Side-chain swaps in a minibinder for a bacterial thioesterase domain-containing protein

The target was a bacterial thioesterase domain-containing protein, or possibly one domain of it: MTADQLAALAASMPFAKLIGFEVVEAGKDRIVARATVRDDLCTAGGIAHGGFLMTLADCAGALGAFLNLPDGAKTTTTPESKTNLIAAAPAGSVLTATATPVSIGRRLQVWQTRIEREDGKLVALTTQSQMNL

The starting binder had 87 residues: SEELDKEIARLSKEIEEKLKNGKDEEALELAKEKIRVSFRLLAPISPIPMVKLRIMVKVLNDFPNMTQDEAWKLVEEEYEKYVKEQQ

Computed backbone of the complex, before any changes:
């Protein structure tokens, strides 16, 4: 995919656009996305807010599930998501979210997203269920 | 609509049969039709960039030896035809 195609994809998702969600790679078995920890995505302590990290992972996992919707399904929704917040990411950090499928079923998908800093440190790990509708 | 879902299912089965019988050019023409029918089904309910990507994944599933760049080019070409049909 070209840079223009990736930008158009990101712009089509309003909340993803708000947090600066940038798609780097999108395929059936992996989503790679990136976001910069802006000051307004931080806690009072100047590190990435847990809610921002949850949103970043949610966007990546939901996109993966959308691409894998079976014929007849129109959309996907997220009944359950759990995030372990493991390490701090200071303001200015460039984070990479990598979502991979755990299970792709006819009615339910499960996706796992690892969020990592540029130095490779794991910041967050999310597992989310995606219902196919 | 149920009619479009049924047409997609029919085309999917026909593509599989043509590929098993080594009729790759016929399978490709059916794939182009399937892409356009898929846009008719999905474009009203989802953003076009997401629809294109979803359809590209389906093409890769139908044609495992096709590269992502090839599948994407095919989807873009058929999207242009779909848009002209709506005018």
């Amino acid at each position: 995919m070209t840079a223009d195609q990736l930008a158009a994809l990101a712009a089509s998702m309003p909340f993803a656009k708000l947090i600066g969600f940038e798609v780097v790679e999108a395929g059936k078995d992996r989503i790679v996305a990136r976001a910069t920890v802006r000051d307004d995505l931080c806690t009072a302590g100047g590190i990435a807010h847990g809610g921002f990290l949850m949103t970043l992972a949610d966007c990546a996992g939901a996109l993966g599930a959308f691409l894998n919707l079976p014929d007849g399904a129109k959309t996907t929704t997220t009944p359950e998501s759990k995030t372990n917040l493991i390490a701090a990411a200071p303001a200015g950090s460039v984070l990479t979210a990598t979502a991979t499928p755990v299970s792709i079923g006819r009615r339910l998908q499960v996706w796992q997203t690892r969020i990592e800093r540029e130095d490779g440190k794991l910041v967050a790990l999310t597992t989310q269920s995606q219902m196919n509708l | 609509s149920e009619e479009l879902d049924k047409e997609i299912a029919r085309l999917s089965k026909e593509i599989e049969e043509k590929l098993k019988n080594g009729k790759d050019e016929e399978a490709l023409e059916l794939a182009k039709e399937k892409i356009r029918v898929s846009f008719r089904l999905l474009a009203p309910i989802s953003p076009i960039p997401m629809v294109k990507l979803r359809i590209m994944v389906k093409v890769l599933n139908d044609f495992p030896n096709m590269t992502q760049d090839e599948a994407w080019k095919l989807v873009e070409e058929e999207y242009e035809k779909y848009v002209k049909e709506q005018q």

The site combined a largely nonpolar helical surface on the target (Ala8, Leu9, Phe66, Leu67) with a loop running from Leu69 to Ala73. The binder's third helix lay across both, while its fourth reached target Met1, Gln5 and Ala26. All structures and outcomes here were computed, not measured. Each trial was compared with the working design, meaning the best one so far.

1. P49H replaced a proline in the binder's third helix that rested against target Ala8 and Leu9. Taken on its own, the swap appeared to strongly disfavor predicted binding. The variant could not be placed reliably on the target. Histidine, larger and more polar, may have fitted this nonpolar spot poorly.

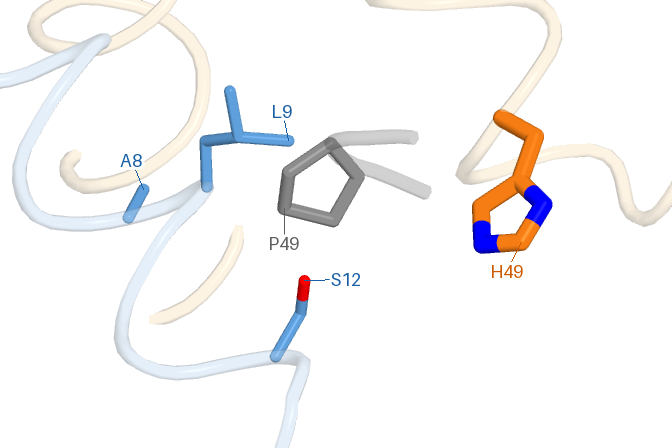
P49H laid onto the earlier pose near target Ala8 and Leu9, with the old side chain gray, the new one orange and target residues blue. These views use one predicted model apiece and draw its polar contacts as dashes; only those that persist from model to model count as bonds in the text.

2. S46M, P47T, M50I and V57A came together. Binder Ser46 had touched target Phe66; Pro47, target Ser12; Met50, target Leu9 and Phe66; and Val57, target Lys28 and Leu67. The takeaway was that predicted binding deteriorated sharply. Most contacts survived, with Ile50 adding target Met13 and Ala57 losing target Lys28, so they did not explain the size of the decline.

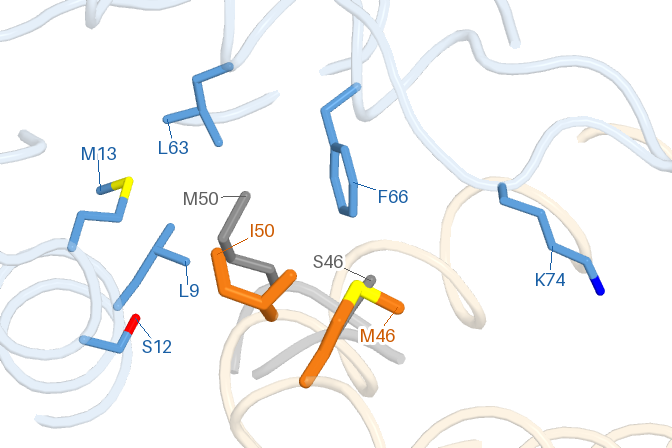
M50I and S46M beside target Leu9, Met13 and Phe66.

3. W72Y altered a fourth-helix tryptophan that lay against target Met1 and Gln5 and hydrogen-bonded to the latter. With this swap made, recognition of the target was expected to improve, and the variant became the working design. Tyr72 kept both packing contacts without the hydrogen bond, suggesting that the bond was dispensable and a smaller aromatic ring fitted better.

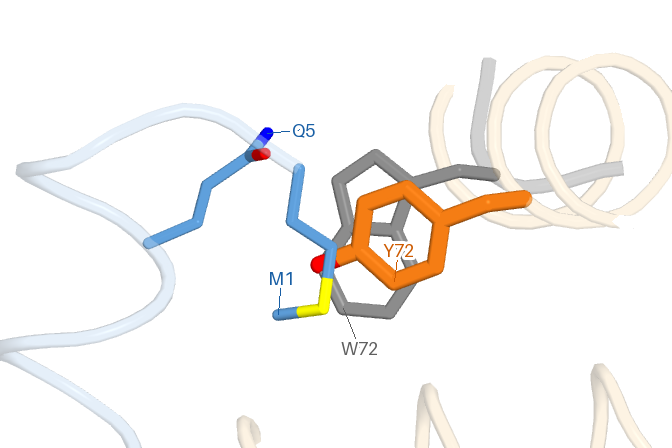
W72Y beside target Met1 and Gln5.

4. M50F, R54I, M56G and K58M changed the third helix. Met50 had touched target Phe66, and Met56 had grazed target Ala26 and Gly27. Arg54 had lain along target Phe66, Leu67 and Leu69, hydrogen-bonding to the target backbone at Pro70 and Ala73. Lys58 had bonded to the backbone of target Leu69 and formed a salt bridge with target Asp71. Together, the swaps appeared to strongly disfavor modelled binding. No dependable complex emerged, plausibly because isoleucine and methionine could not replace those polar bonds, although glycine may also have weakened the helix.

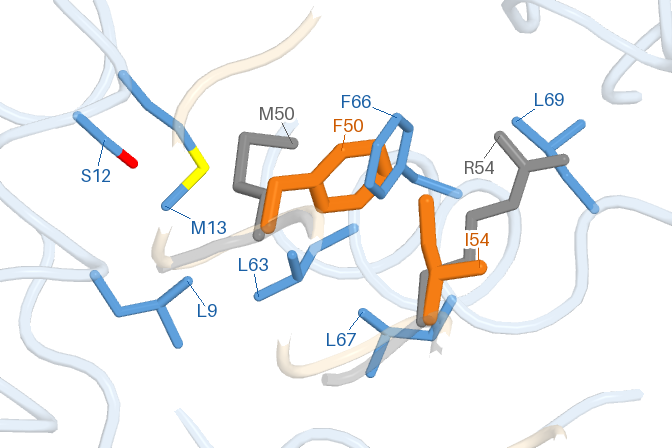
R54I and M50F laid onto the earlier pose near target Phe66, Leu67 and Leu69.

5. L53A shortened a third-helix leucine that contacted target Met1, Leu9 and Leu67. The upshot was that predicted binding improved, and Ala53 joined Tyr72 in the working design. Alanine retained only target Leu67, but binder Met50 gained target Leu9 and Ser12. Removing bulk may have let the helix settle more favorably.

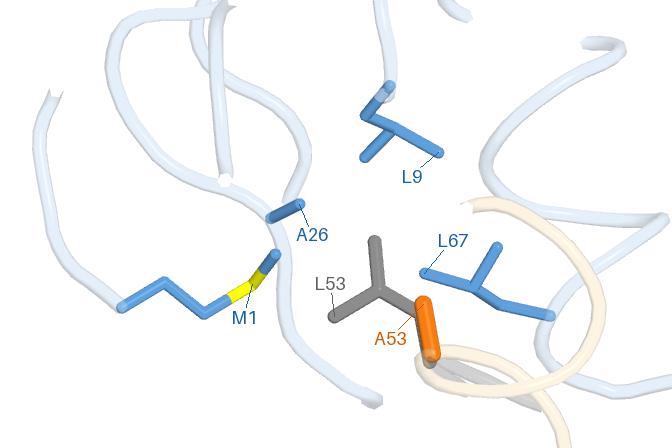
L53A among target Met1, Leu9, Ala26 and Leu67.

6. M50Y, A53I, M56L and K58H were combined. Met50 had by now nestled among target Leu9, Ser12, Met13 and Phe66. Ala53 had touched target Leu67, Met56 had skimmed target Ala26 and Gly27, and Lys58 had held the target loop. With these swaps, recognition was expected to deteriorate greatly. No trustworthy arrangement was found. Crowding at binder positions 50 and 53 and loss of lysine's reach and charge were possible causes.

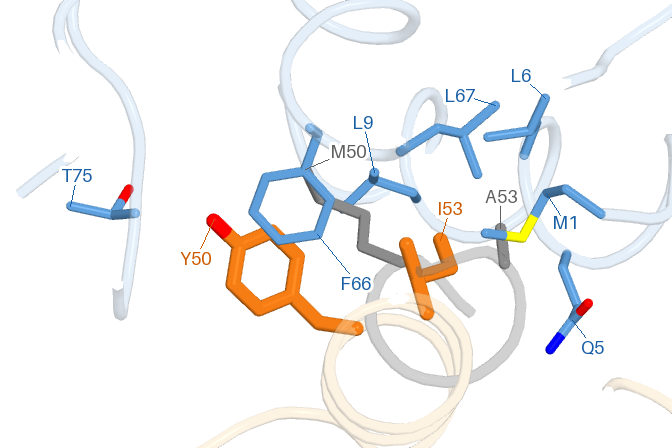
M50Y and A53I with target Met1, Leu9, Phe66 and Leu67.

7. P49Y, M50T, V51M and A53M changed neighboring third-helix residues. Pro49 had met target Ala8, Met50 the patch around target Phe66, and Ala53 target Leu67, while Val51 had only brushed that phenylalanine. As a group, the swaps appeared to weigh heavily against predicted binding. The binder's position became uncertain. Enlarging three side chains while shortening Met50 may have spoiled the fit.

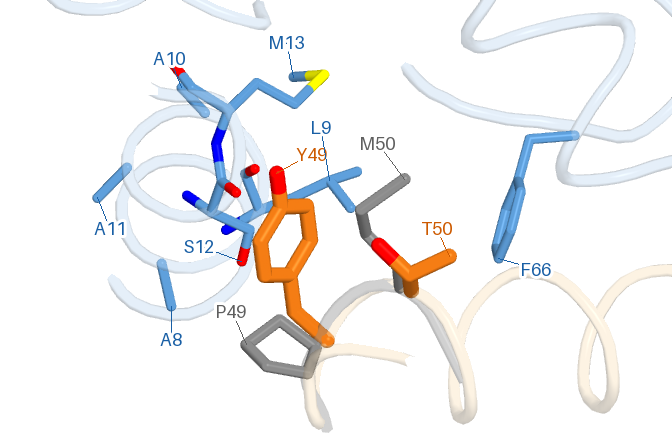
M50T and P49Y laid onto the earlier pose near target Ala8, Leu9, Met13 and Phe66.

8. D5T, S12H, L41Y and Y72Q spanned three helices. Binder Asp5 and Ser12 had grazed target Gly72 and Asp71, respectively, Leu41 had lacked a steady partner, and Tyr72 had covered target Met1 and Gln5. The result was a steep fall in predicted binding. Thr5 and Tyr41 reached target Gly72, among other new contacts, but Gln72 scarcely met the target and binder Gln68 lost its bond to the backbone of target Ala26. Losses along the fourth helix may have outweighed the gains.

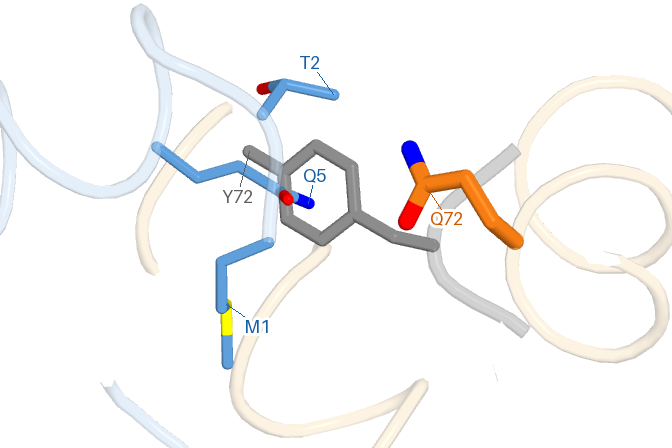
Y72Q beside target Met1, Thr2 and Gln5.

9. K58L removed the lysine that bonded to the backbone of target Leu69, leaned on target Pro70 and paired with target Asp71. Once this swap was made, recognition was expected to deteriorate greatly. Leu58 made only glancing contact with the loop, although binder Ile8 and Lys34 picked up target Asp71. Lysine's charged tip evidently supplied something these new contacts could not replace.

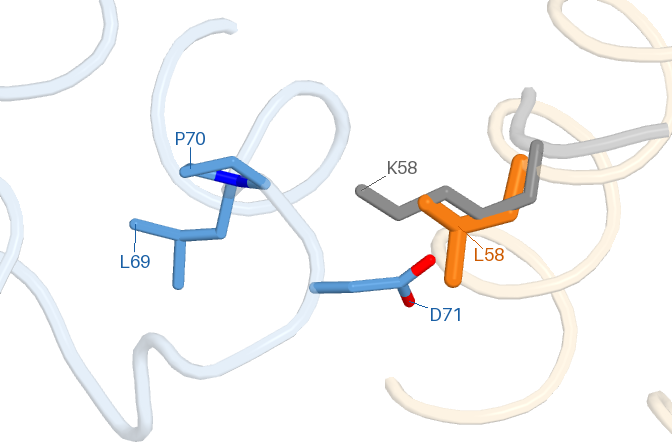
K58L beside target Leu69, Pro70 and Asp71.

10. L41V trimmed a second-helix residue with no lasting target contact. Taken on its own, it appeared roughly neutral for predicted binding and was not retained. Val41 also lacked a steady partner, which probably explained the indifference.

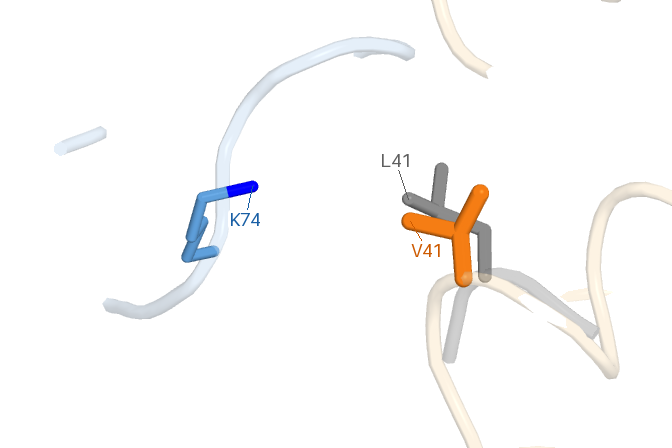
L41V with target Lys74.

11. A9K, A31L, S46Q and A53L came next. Binder Ala9 and Ala31 had made no consistent target contact, Ser46 had brushed target Phe66, and Ala53 had touched target Leu67. The takeaway was much poorer predicted binding, with no reliable placement. Restoring Leu53 probably cost something, but earlier designs had docked with it, so other swaps likely contributed.

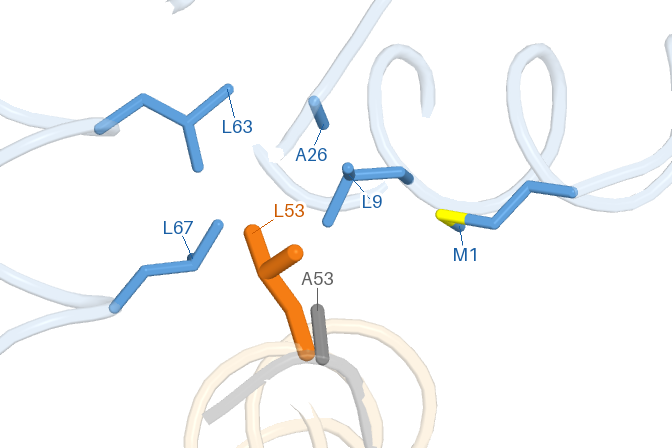
A53L laid onto the earlier pose near target Met1, Leu9 and Leu67.

12. I45N, M50L, R54K and K58R altered Ile45, which had rested on target Lys74, Met50 in the nonpolar patch, and both basic residues holding the target loop. With these swaps, recognition was expected to worsen severely. The binder shifted: Asn45, Lys54 and Arg58 had no steady partners, and Leu50 merely grazed target Thr77. Preserving charge did not rescue this combination, suggesting that side-chain shape also mattered.

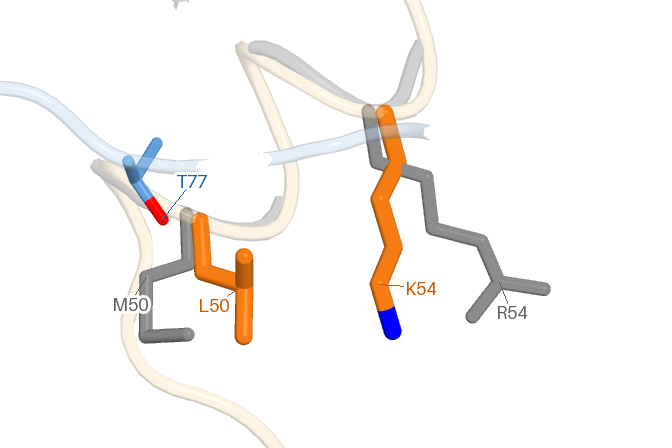
R54K and M50L near target Thr77, with the old binder laid onto the new pose.

13. S46A removed the hydroxyl from a binder loop residue that lightly touched target Phe66. By itself, it appeared to leave predicted binding about the same and was not carried forward. Ala46 settled against that ring, while Met50 lost target Met13. The hydroxyl seemed unnecessary.

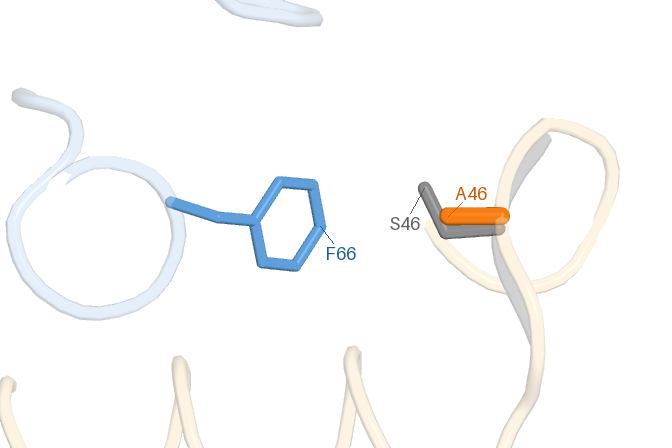
S46A beside target Phe66.

14. S46Y put an aromatic ring in place of the same serine beside target Phe66. The upshot was that predicted binding deteriorated sharply. Tyr46 contacted target Phe66, Lys74 and Thr75, hydrogen-bonding to the latter two, and binder Ile8, Ser12 and Lys34 engaged target Asp71. However, Met50 lost target Ser12, Ala53 lost target Leu67, and Gln68 lost target Ala26. The ring may have levered the binder out of its seat.

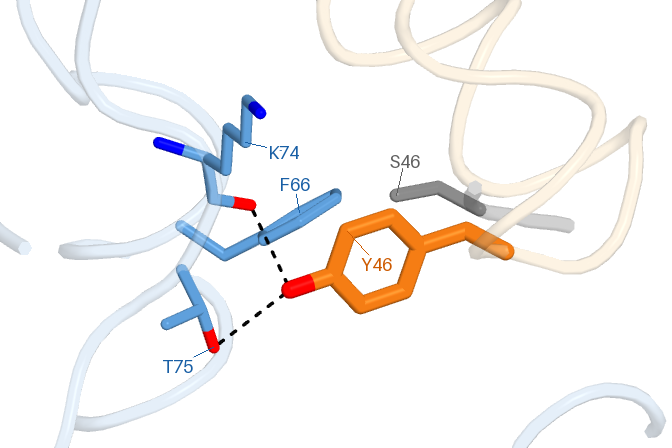
S46Y beside target Phe66, Lys74 and Thr75.

15. S1R, R54D, K58Y and Y72A were made together. Binder Ser1 had lacked a stable contact, Arg54 and Lys58 had held the target loop, and Tyr72 had covered target Met1 and Gln5. After these swaps, recognition was expected to deteriorate greatly. No convincing complex formed. Asp54 could not donate arginine's hydrogen bonds and might have repelled target Asp71, though its effect was not isolated.

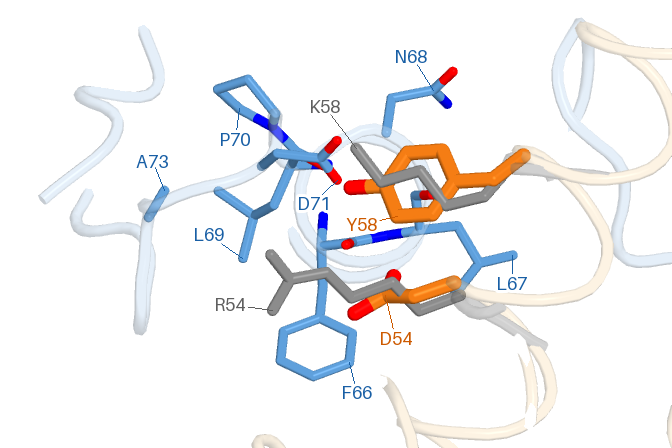
R54D and K58Y laid onto the earlier pose near target Leu69, Pro70, Asp71 and Ala73.

16. A31L, L60Q, D62Y and E78Q changed the second, third and fourth helices. Leu60 had grazed target Lys28, and the others had no steady target contact. Together, the swaps appeared to favor predicted binding, and all entered the working design. The new residues remained peripheral, while binder Ile8, Ser12 and Lys34 met target Asp71 through packing, a hydrogen bond and a salt bridge, respectively. Those contacts had also appeared in trial 14, so they alone did not explain the gain.

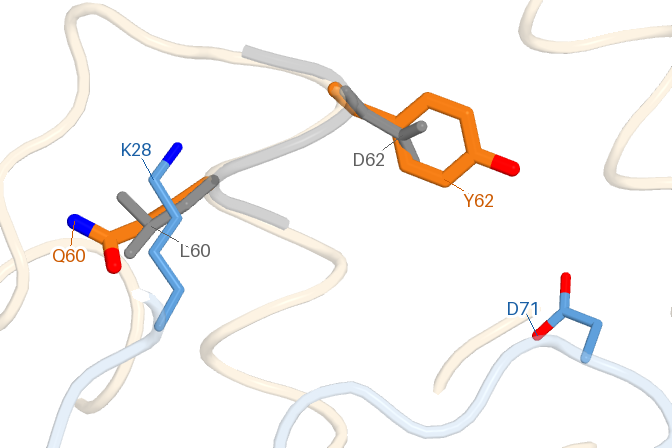
L60Q and D62Y with target Lys28 and Asp71.

The best design carried W72Y, L53A, A31L, L60Q, D62Y and E78Q, with a confidently modelled interface and far better predicted binding than the start: SEELDKEIARLSKEIEEKLKNGKDEEALELLKEKIRVSFRLLAPISPIPMVKARIMVKVQNYFPNMTQDEAYKLVEEQYEKYVKEQQ

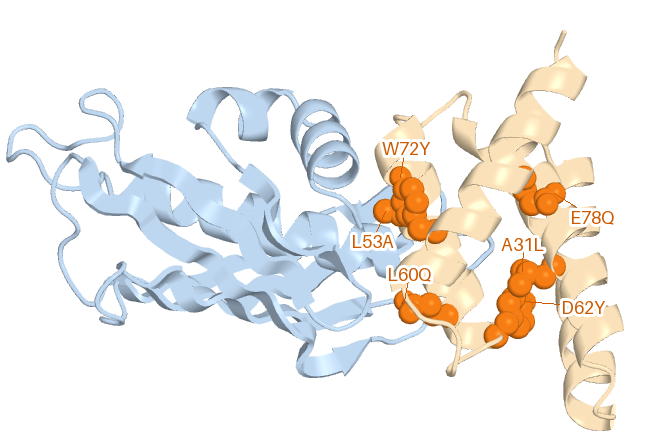
The final complex, with the target pale blue, the binder pale orange and side chains that differ from the start as orange spheres.

The predictions favored a binder anchored by its third helix. Pro49, flexible Met50, small Ala53 and Val57 supplied nonpolar packing around target Ala8, Leu9, Phe66 and Leu67. Long, basic Arg54 and Lys58 bonded to the target loop's backbone, with Lys58 also pairing with target Asp71. On the fourth helix, tyrosine at position 72 suited target Met1 and Gln5 better than tryptophan did. Single swaps supported the choices at binder positions 49, 53, 58 and 72, whereas Met50, Arg54 and Val57 were changed only in groups. The predictions favored keeping position 46 small and avoiding histidine at 49, bulk at 53 and a nonpolar side chain at 58, even when a swap brought new contacts elsewhere.